The target is the addiction module toxin RelE from the DPANN group, possibly a single domain of it, with the sequence: MQDDKQIRVKYSPDFEKQLKDLRDAIKEKDSKFHRQLLTAVEREKDHLFINPHRGTQIPKRQIPKEYVVRYGVTNLWKINLPDYWRMVYTITGSELEIISILLEFMDHPTYDKKFGYRKK

The starting design is a 71-residue minibinder with the sequence: SEEELDEELEELYQRALKEFGPEEREALEKTRAFLFSIFDVSSAKRKFANFLKNNLDYIKEYIEELRKERQ

In silico complex, binder last:
């Protein structure tokens, strides 16, 4: 009754491919880091079913244009992962539902390139 | 209605195409493909229509940034 909105989590095609690639990497070379990363990604995904605002919201002026163009986002959020990796997602919805869309996860150099060069 | 949404979307889309060259059109189609991959058809259409209303300048700016990065 008090919580009338459904909380949903969806994956972008990029996110799905990254998960598949990560699982394939674990099968090919079973590394502790890849297992830790996969576990963390899946745990944070599960947390978003509980609290869509778990991440840190990226200020609107700092959102790279590529995310607006590629994903049509109006907001962007990040979650820290092991070894300075980042997962980014957006929140959308209606009066009836809140949807978190997991867009991608990336290492620190990739994150810095996409977000560190957006000072213009 | 769904018919009104289809008509609005077609008008917005054709207007956008008049302003775009090949690279901008490709970016626009990637946006469309993403929205239709995530949302049901009716919701995807509404979100794409809103995108076309509000974000054409961002597409142009993004493509200009990519061109500058190659120089």
């Amino acid at each position: 009754m008090q919580d009338d909105k459904q909380i949903r989590v969806k994956y972008s095609p990029d996110f799905e491919k990254q998960l598949k690639d990560l699982r394939d990497a674990i099968k090919e070379k079973d590394s502790k880091f890849h297992r830790q990363l996969l576990t963390a990604v899946e745990r944070e995904k599960d947390h978003l079913f509980i609290n869509p605002h778990r991440g840190t919201q990226i200020p609107k002026r700092q959102i790279p244009k590529e995310y607006v163009v590629r994903y049509g986002v109006t907001n962007l959020w990040k979650i820290n992962l092991p070894d300075y990796w980042r997962m980014v997602y957006t929140i959308t919805g209606s009066e009836l539902e809140i949807i978190s869309i997991l867009l991608e996860f990336m290492d620190h150099p990739t994150y810095d390139k996409k977000f560190g060069y957006r000072k213009k | 209605s769904e018919e009104e949404l289809d008509e609005e979307l077609e008008e917005l889309y054709q207007r956008a195409l008049k302003e775009f060259g090949p690279e901008e059109r490709e970016a626009l189609e990637k946006t469309r493909a993403f929205l239709f991959s995530i949302f049901d058809v009716s919701s995807a259409k509404r979100k794409f229509a809103n995108f076309l209303k509000n974000n054409l300048d961002y597409i142009k700016e993004y493509i200009e940034e990519l061109r500058k990065e190659r120089q």

The site on the target has two parts. One is a helical stretch carrying K65, E66, V68, V69, R70 and Y71, followed by the loop residue G72. The other comprises the strand residues K10, Y11, T92, G93, I99, I101 and L103, bordered by S12 and P13. The binder meets this surface with its second and third helices and the loop between them.

Every statement about binding here rests on computed structures and computed outcomes, with no experimental measurement behind it. Each variant is made from, and compared with, the current lead, which at first is the starting design.

The first mutation, E65Y, replaces a glutamate in the binder's third helix that lies against target K65 and forms a salt bridge with it. The E65Y variant is predicted to bind the target less tightly than the current lead. It cannot be placed on the target with confidence, so the tyrosine's contacts are unknown, and the cost could come from the lost charge, the added bulk or both.

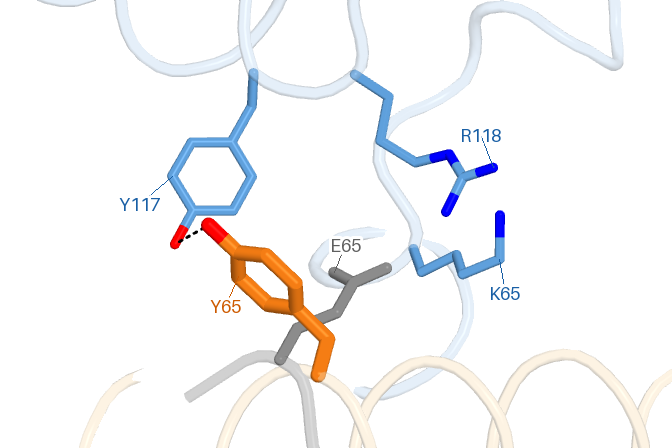
Binder mutation E65Y near target K65, Y117 and R118, with the old side chain in gray, the new one in orange and target residues in blue. Dashes in these pictures mark polar contacts in a single prediction; the text follows the consensus of the predictions, so the two can differ.

F34L alters a second-helix phenylalanine that nestles among target S12, P13, Y71 and L103. This variant is expected to lose a great deal of affinity, and no reliable binding geometry emerges for it. Since leucine is also nonpolar, the patch probably needs the reach and flat face of the ring as well as its hydrophobicity.

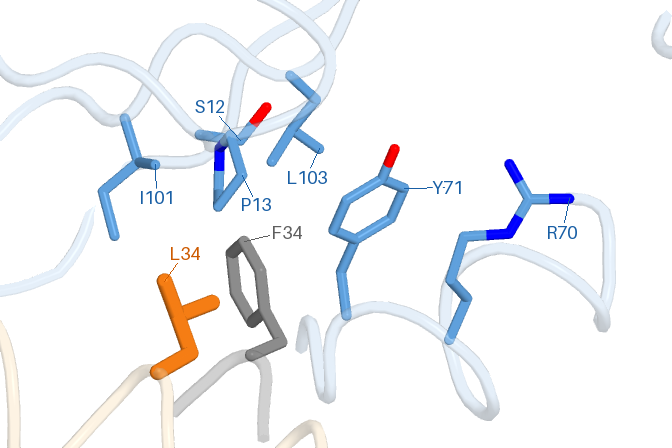
Binder mutation F34L among target S12, P13, R70, Y71, I101 and L103.

E65M returns to the binder glutamate that pairs with target K65. In silico, this mutation should leave affinity about the same, and it is not carried forward. The methionine makes no lasting contact with the target. The salt bridge therefore looks dispensable, which suggests that the earlier tyrosine suffers more from its rigid bulk than from its lack of charge.

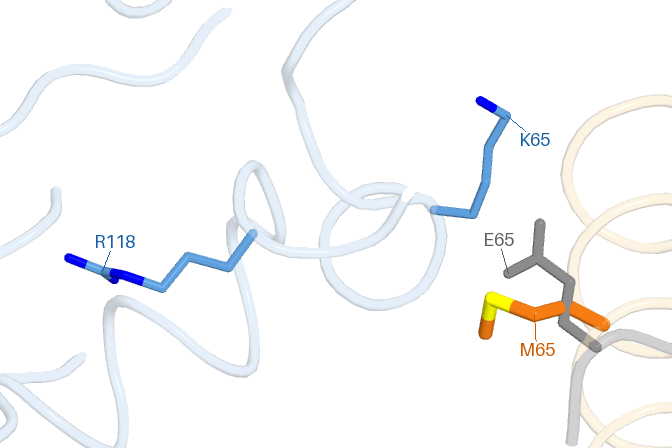
Binder mutation E65M near target K65 and R118.

K30A shortens a lysine in the binder's second helix that only grazes target R70. In silico, the variant's affinity declines relative to the current lead. The alanine brushes target V69 and R70, while further along the helix binder I38 loses its backbone hydrogen bond to target K10. A small shift in how the helix sits may be responsible, though the local contacts do not explain it.

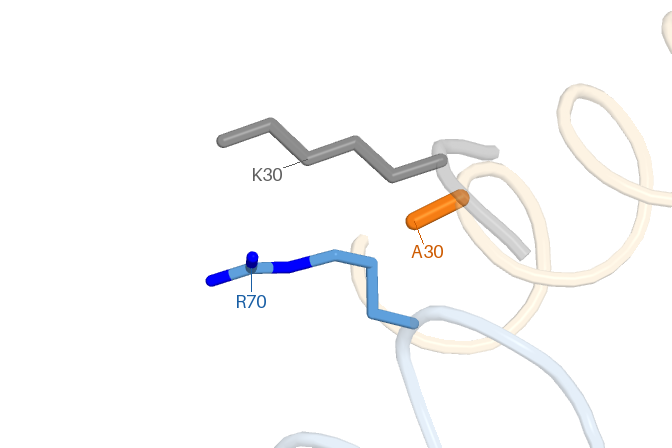
Binder mutation K30A beside target R70.

Y62R replaces a third-helix tyrosine that rests on target K65, E66 and V69. The modelled complex with this variant is far weaker than that with the current lead, and its arrangement is uncertain. Arginine could in principle pair with target E66, but it probably covers V69 less well than a ring, and it brings positive charge close to target K65.

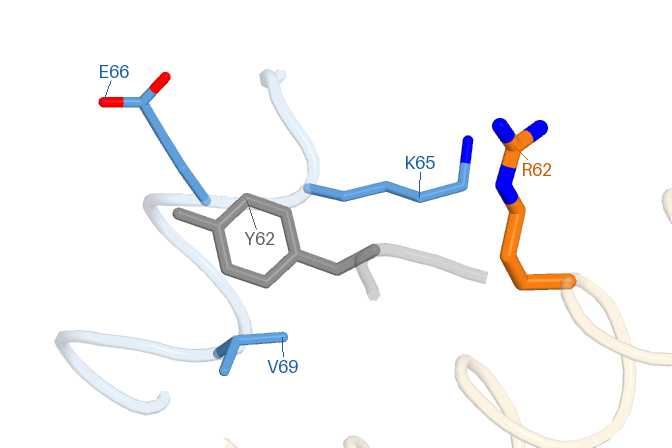
Binder mutation Y62R, laid onto the earlier design's pose, with target K65, E66 and V69.

E61Y changes the other third-helix glutamate that leans on target K65 and forms a salt bridge with it. The variant is predicted to lose much of its affinity, and it finds no dependable position on the target. Either removing the charge or crowding the lysine with a ring could account for this, and one substitution cannot separate the two.

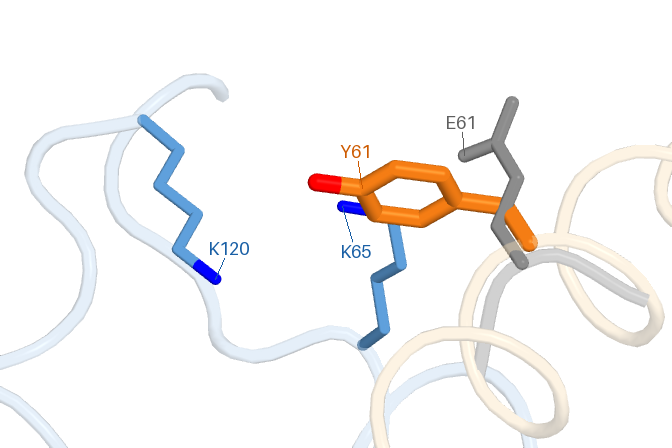
Binder mutation E61Y, laid onto the earlier design's pose, with target K65 and K120.

F51K puts lysine in place of a third-helix phenylalanine that sits against target V68 and G72. In silico, F51K should lower affinity sharply. No trustworthy complex is obtained. Valine and glycine offer a surface that a flat ring can approach closely, but no side chain to compensate a charge, so lysine is likely a poor match.

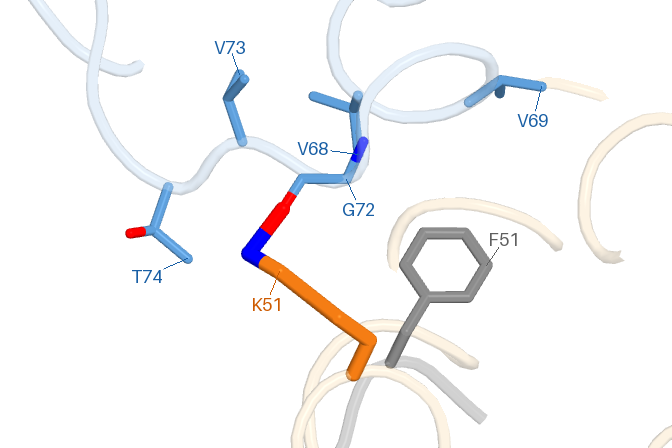
Binder mutation F51K with target V68, V69, G72, V73 and T74.

I38D affects the end of the binder's second helix, where isoleucine contacts target I101 and makes a backbone hydrogen bond to target K10. In silico, the variant's affinity falls far below that of the current lead, and its placement is unresolved. Aspartate presumably gives up the nonpolar packing and sets a charge against a hydrophobic strand residue.

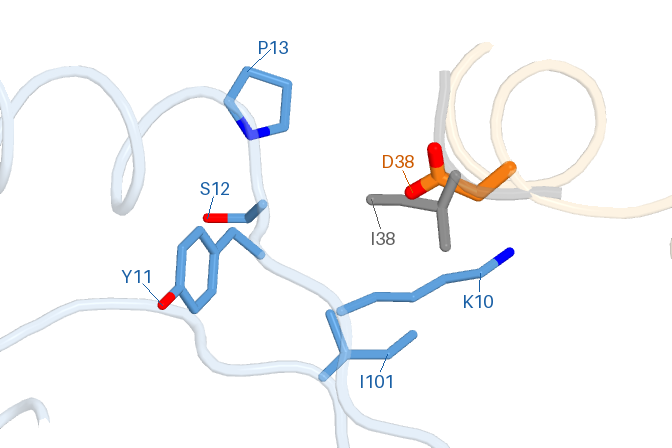
Binder mutation I38D with target K10, Y11, S12, P13 and I101.

I38K introduces the opposite charge at the same isoleucine, next to target K10 and I101. This variant is predicted to bind less tightly than the current lead, though the drop is smaller than with aspartate. Its contacts are again uncertain. The cost of both charges points to a need for nonpolar packing, which the long aliphatic stem of lysine may partly supply.

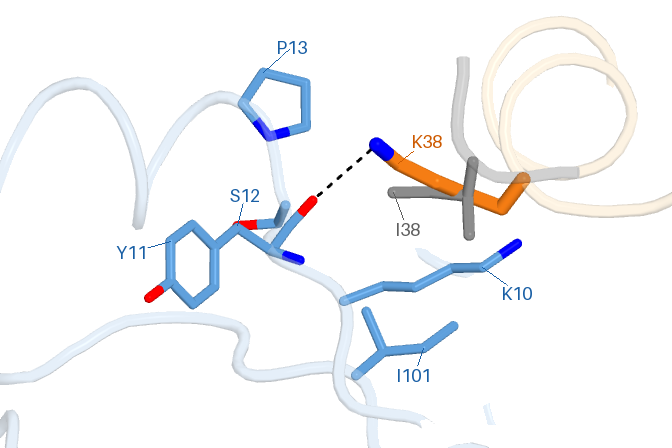
Binder mutation I38K with target K10, Y11, S12, P13 and I101.

F34D exchanges the binder ring that contacts target S12, P13, Y71 and L103 for a short acidic side chain. The variant is expected to suffer a large loss of affinity, and it yields no convincing bound structure. Leucine and aspartate differ greatly in polarity yet both fare badly, so the missing ring is the simplest shared explanation.

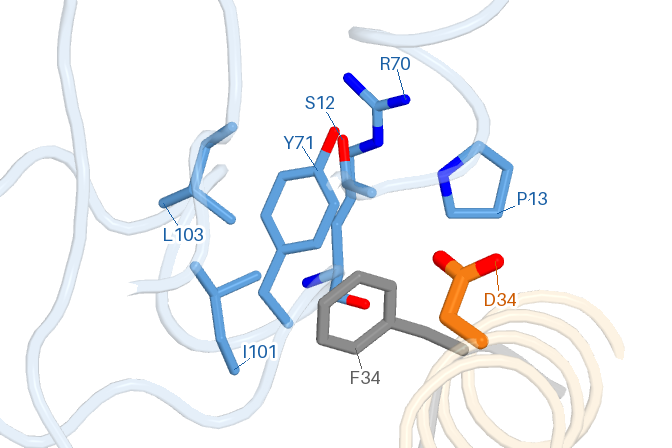
Binder mutation F34D among target S12, P13, R70, Y71, I101 and L103.

Y62W enlarges the binder's aromatic residue over target K65, E66 and V69. In silico, Y62W should lower affinity, so the starting design remains the current lead. Tryptophan touches the same target residues and costs less than arginine does. An aromatic ring thus seems to preserve the binding mode, while the size or hydroxyl group of tyrosine may give the better fit.

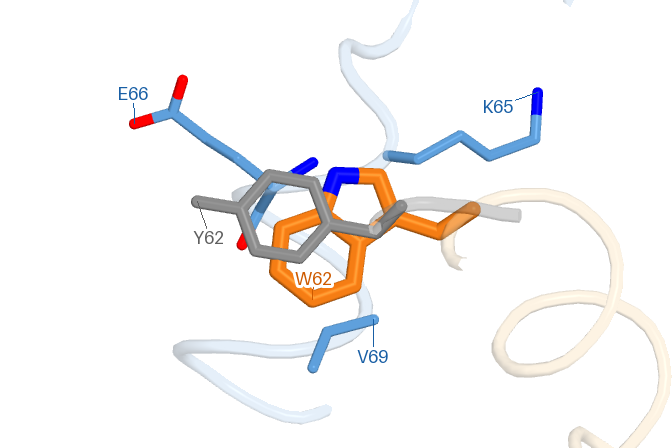
Binder mutation Y62W against target K65, E66 and V69.

I59V removes a methyl group from a third-helix isoleucine that contacts target V69. In silico, the variant's affinity improves greatly, and it becomes the current lead. Valine keeps the contact with V69, and binder F51 now reaches that same target residue. The smaller side chain plausibly lets the third helix settle closer, tightening the nonpolar cluster around target V69.

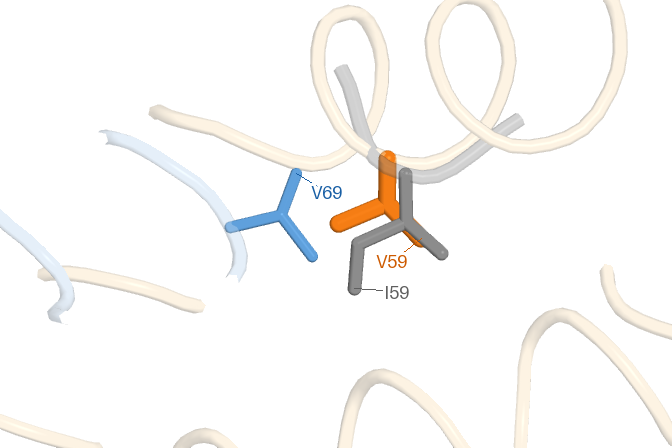
Binder mutation I59V beside target V69.

K47R, made with V59 in place, changes a third-helix lysine that donates a hydrogen bond to target T92. The complex with this variant is predicted to be tighter than that with the current lead, and the mutation is carried forward. Arginine retains the hydrogen bond and also lies against T92, probably helped by its longer reach and flat guanidinium group. Binder E61 meanwhile loses its salt bridge to target K65, hinting that the penalty for E61Y involves more than that lost pairing.

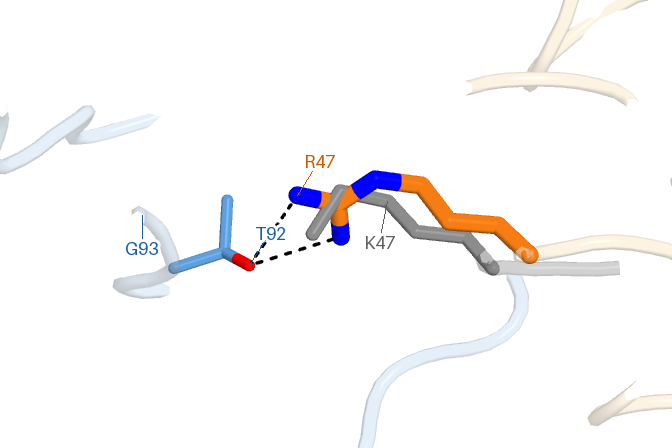
Binder mutation K47R with target T92 and G93.

Y58T replaces a third-helix tyrosine that, in the current lead, touches target K65 and V68. The variant is expected to gain affinity, and T58 joins R47 and V59 in the current lead. Threonine keeps the same partners, so the contacts alone do not explain the gain. As at binder position 59, a compact side chain may allow the helices to fit together more easily.

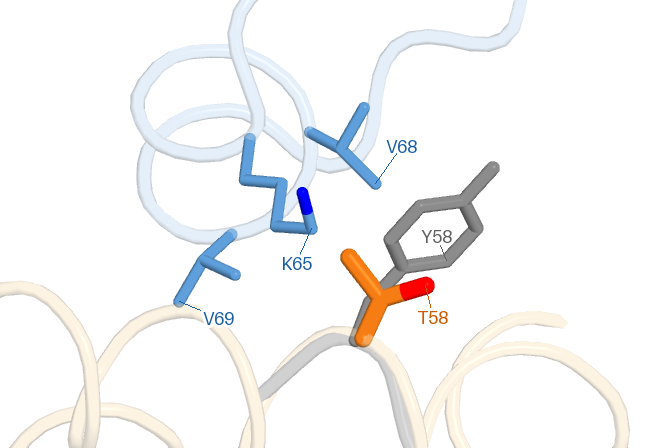
Binder mutation Y58T with target K65, V68 and V69.

D40S alters an aspartate in the binder's loop that has no persistent contact with the target. In silico, D40S should not appreciably alter affinity, and it is not retained. Serine likewise stays clear of the target, consistent with a position that contributes little to the interface.

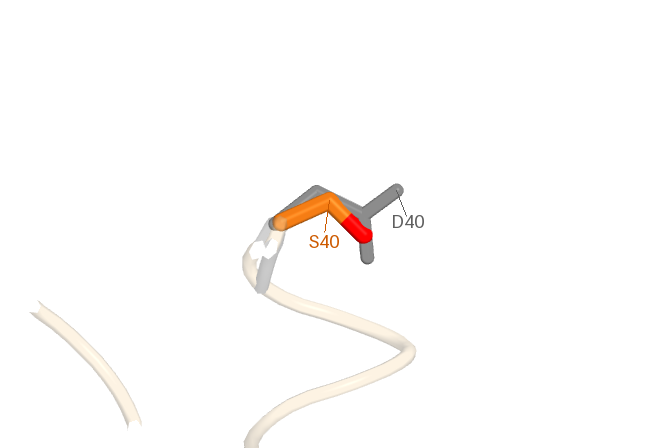
Binder mutation D40S, with no target residue close enough to be drawn.

L35A trims a second-helix leucine that makes only glancing contact with target Y71. In silico, the variant's affinity is on par with the current lead, which stays unchanged. Alanine has no stable contact with the target, suggesting that the leucine's light touch adds little.

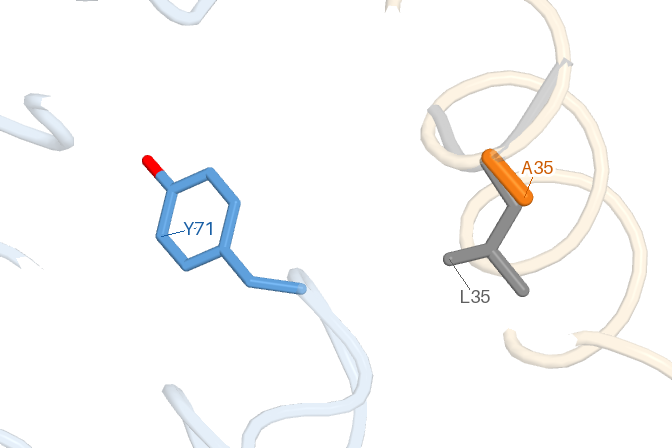
Binder mutation L35A near target Y71.

L35Y places a larger, aromatic residue at the same leucine on the fringe of target Y71. This variant is predicted to bind about as tightly as the current lead and is not adopted. The tyrosine skims target Y71 and G72, while binder F34 gains contact with target I101 and binder F51 loses contact with target V68. These changes may offset one another, and the position appears to tolerate both small and large side chains.

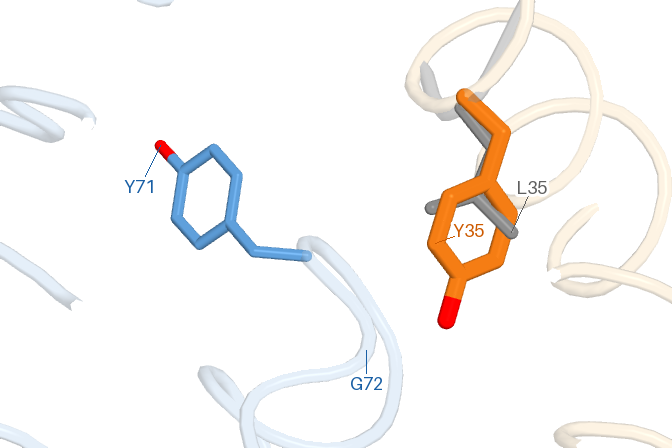
Binder mutation L35Y near target Y71 and G72.

The best design overall carries K47R, Y58T and I59V. Its interface is modelled with confidence, and it is predicted to bind far more tightly than the starting design. Its sequence is: SEEELDEELEELYQRALKEFGPEEREALEKTRAFLFSIFDVSSAKRRFANFLKNNLDTVKEYIEELRKERQ

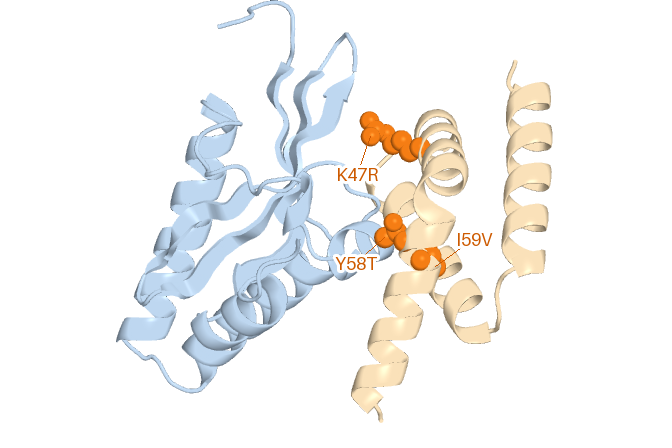
The whole final complex, with the target in pale blue, the binder in pale orange and the side chains changed by K47R, Y58T and I59V as orange spheres.

Taken together, the predictions favor a binder that fits closely around target V68 and V69. On the binder's third helix, this means phenylalanine at 51 and tyrosine at 62, with the compact residues threonine and valine at 58 and 59 between them. Across the rest of the site, they favor phenylalanine at binder position 34 against target S12, P13 and Y71, a nonpolar residue such as isoleucine at 38 against target I101, and arginine at 47 against target T92. Binder T31 hydrogen bonds to the backbone of target V69, and binder F39 lies on target T92 and I101, although no variant tests either.

The predictions argue against charged residues at binder positions 34, 38, 51 and 62, and even against the milder exchanges of leucine at 34 and tryptophan at 62. Near target K65, they favor glutamate over tyrosine at binder positions 61 and 65, although neither salt bridge appears essential on its own. They also favor keeping binder K30 over alanine, despite its marginal contact. Binder positions 35 and 40 accept the substitutions tried with little predicted change in affinity, and so appear to offer the most freedom.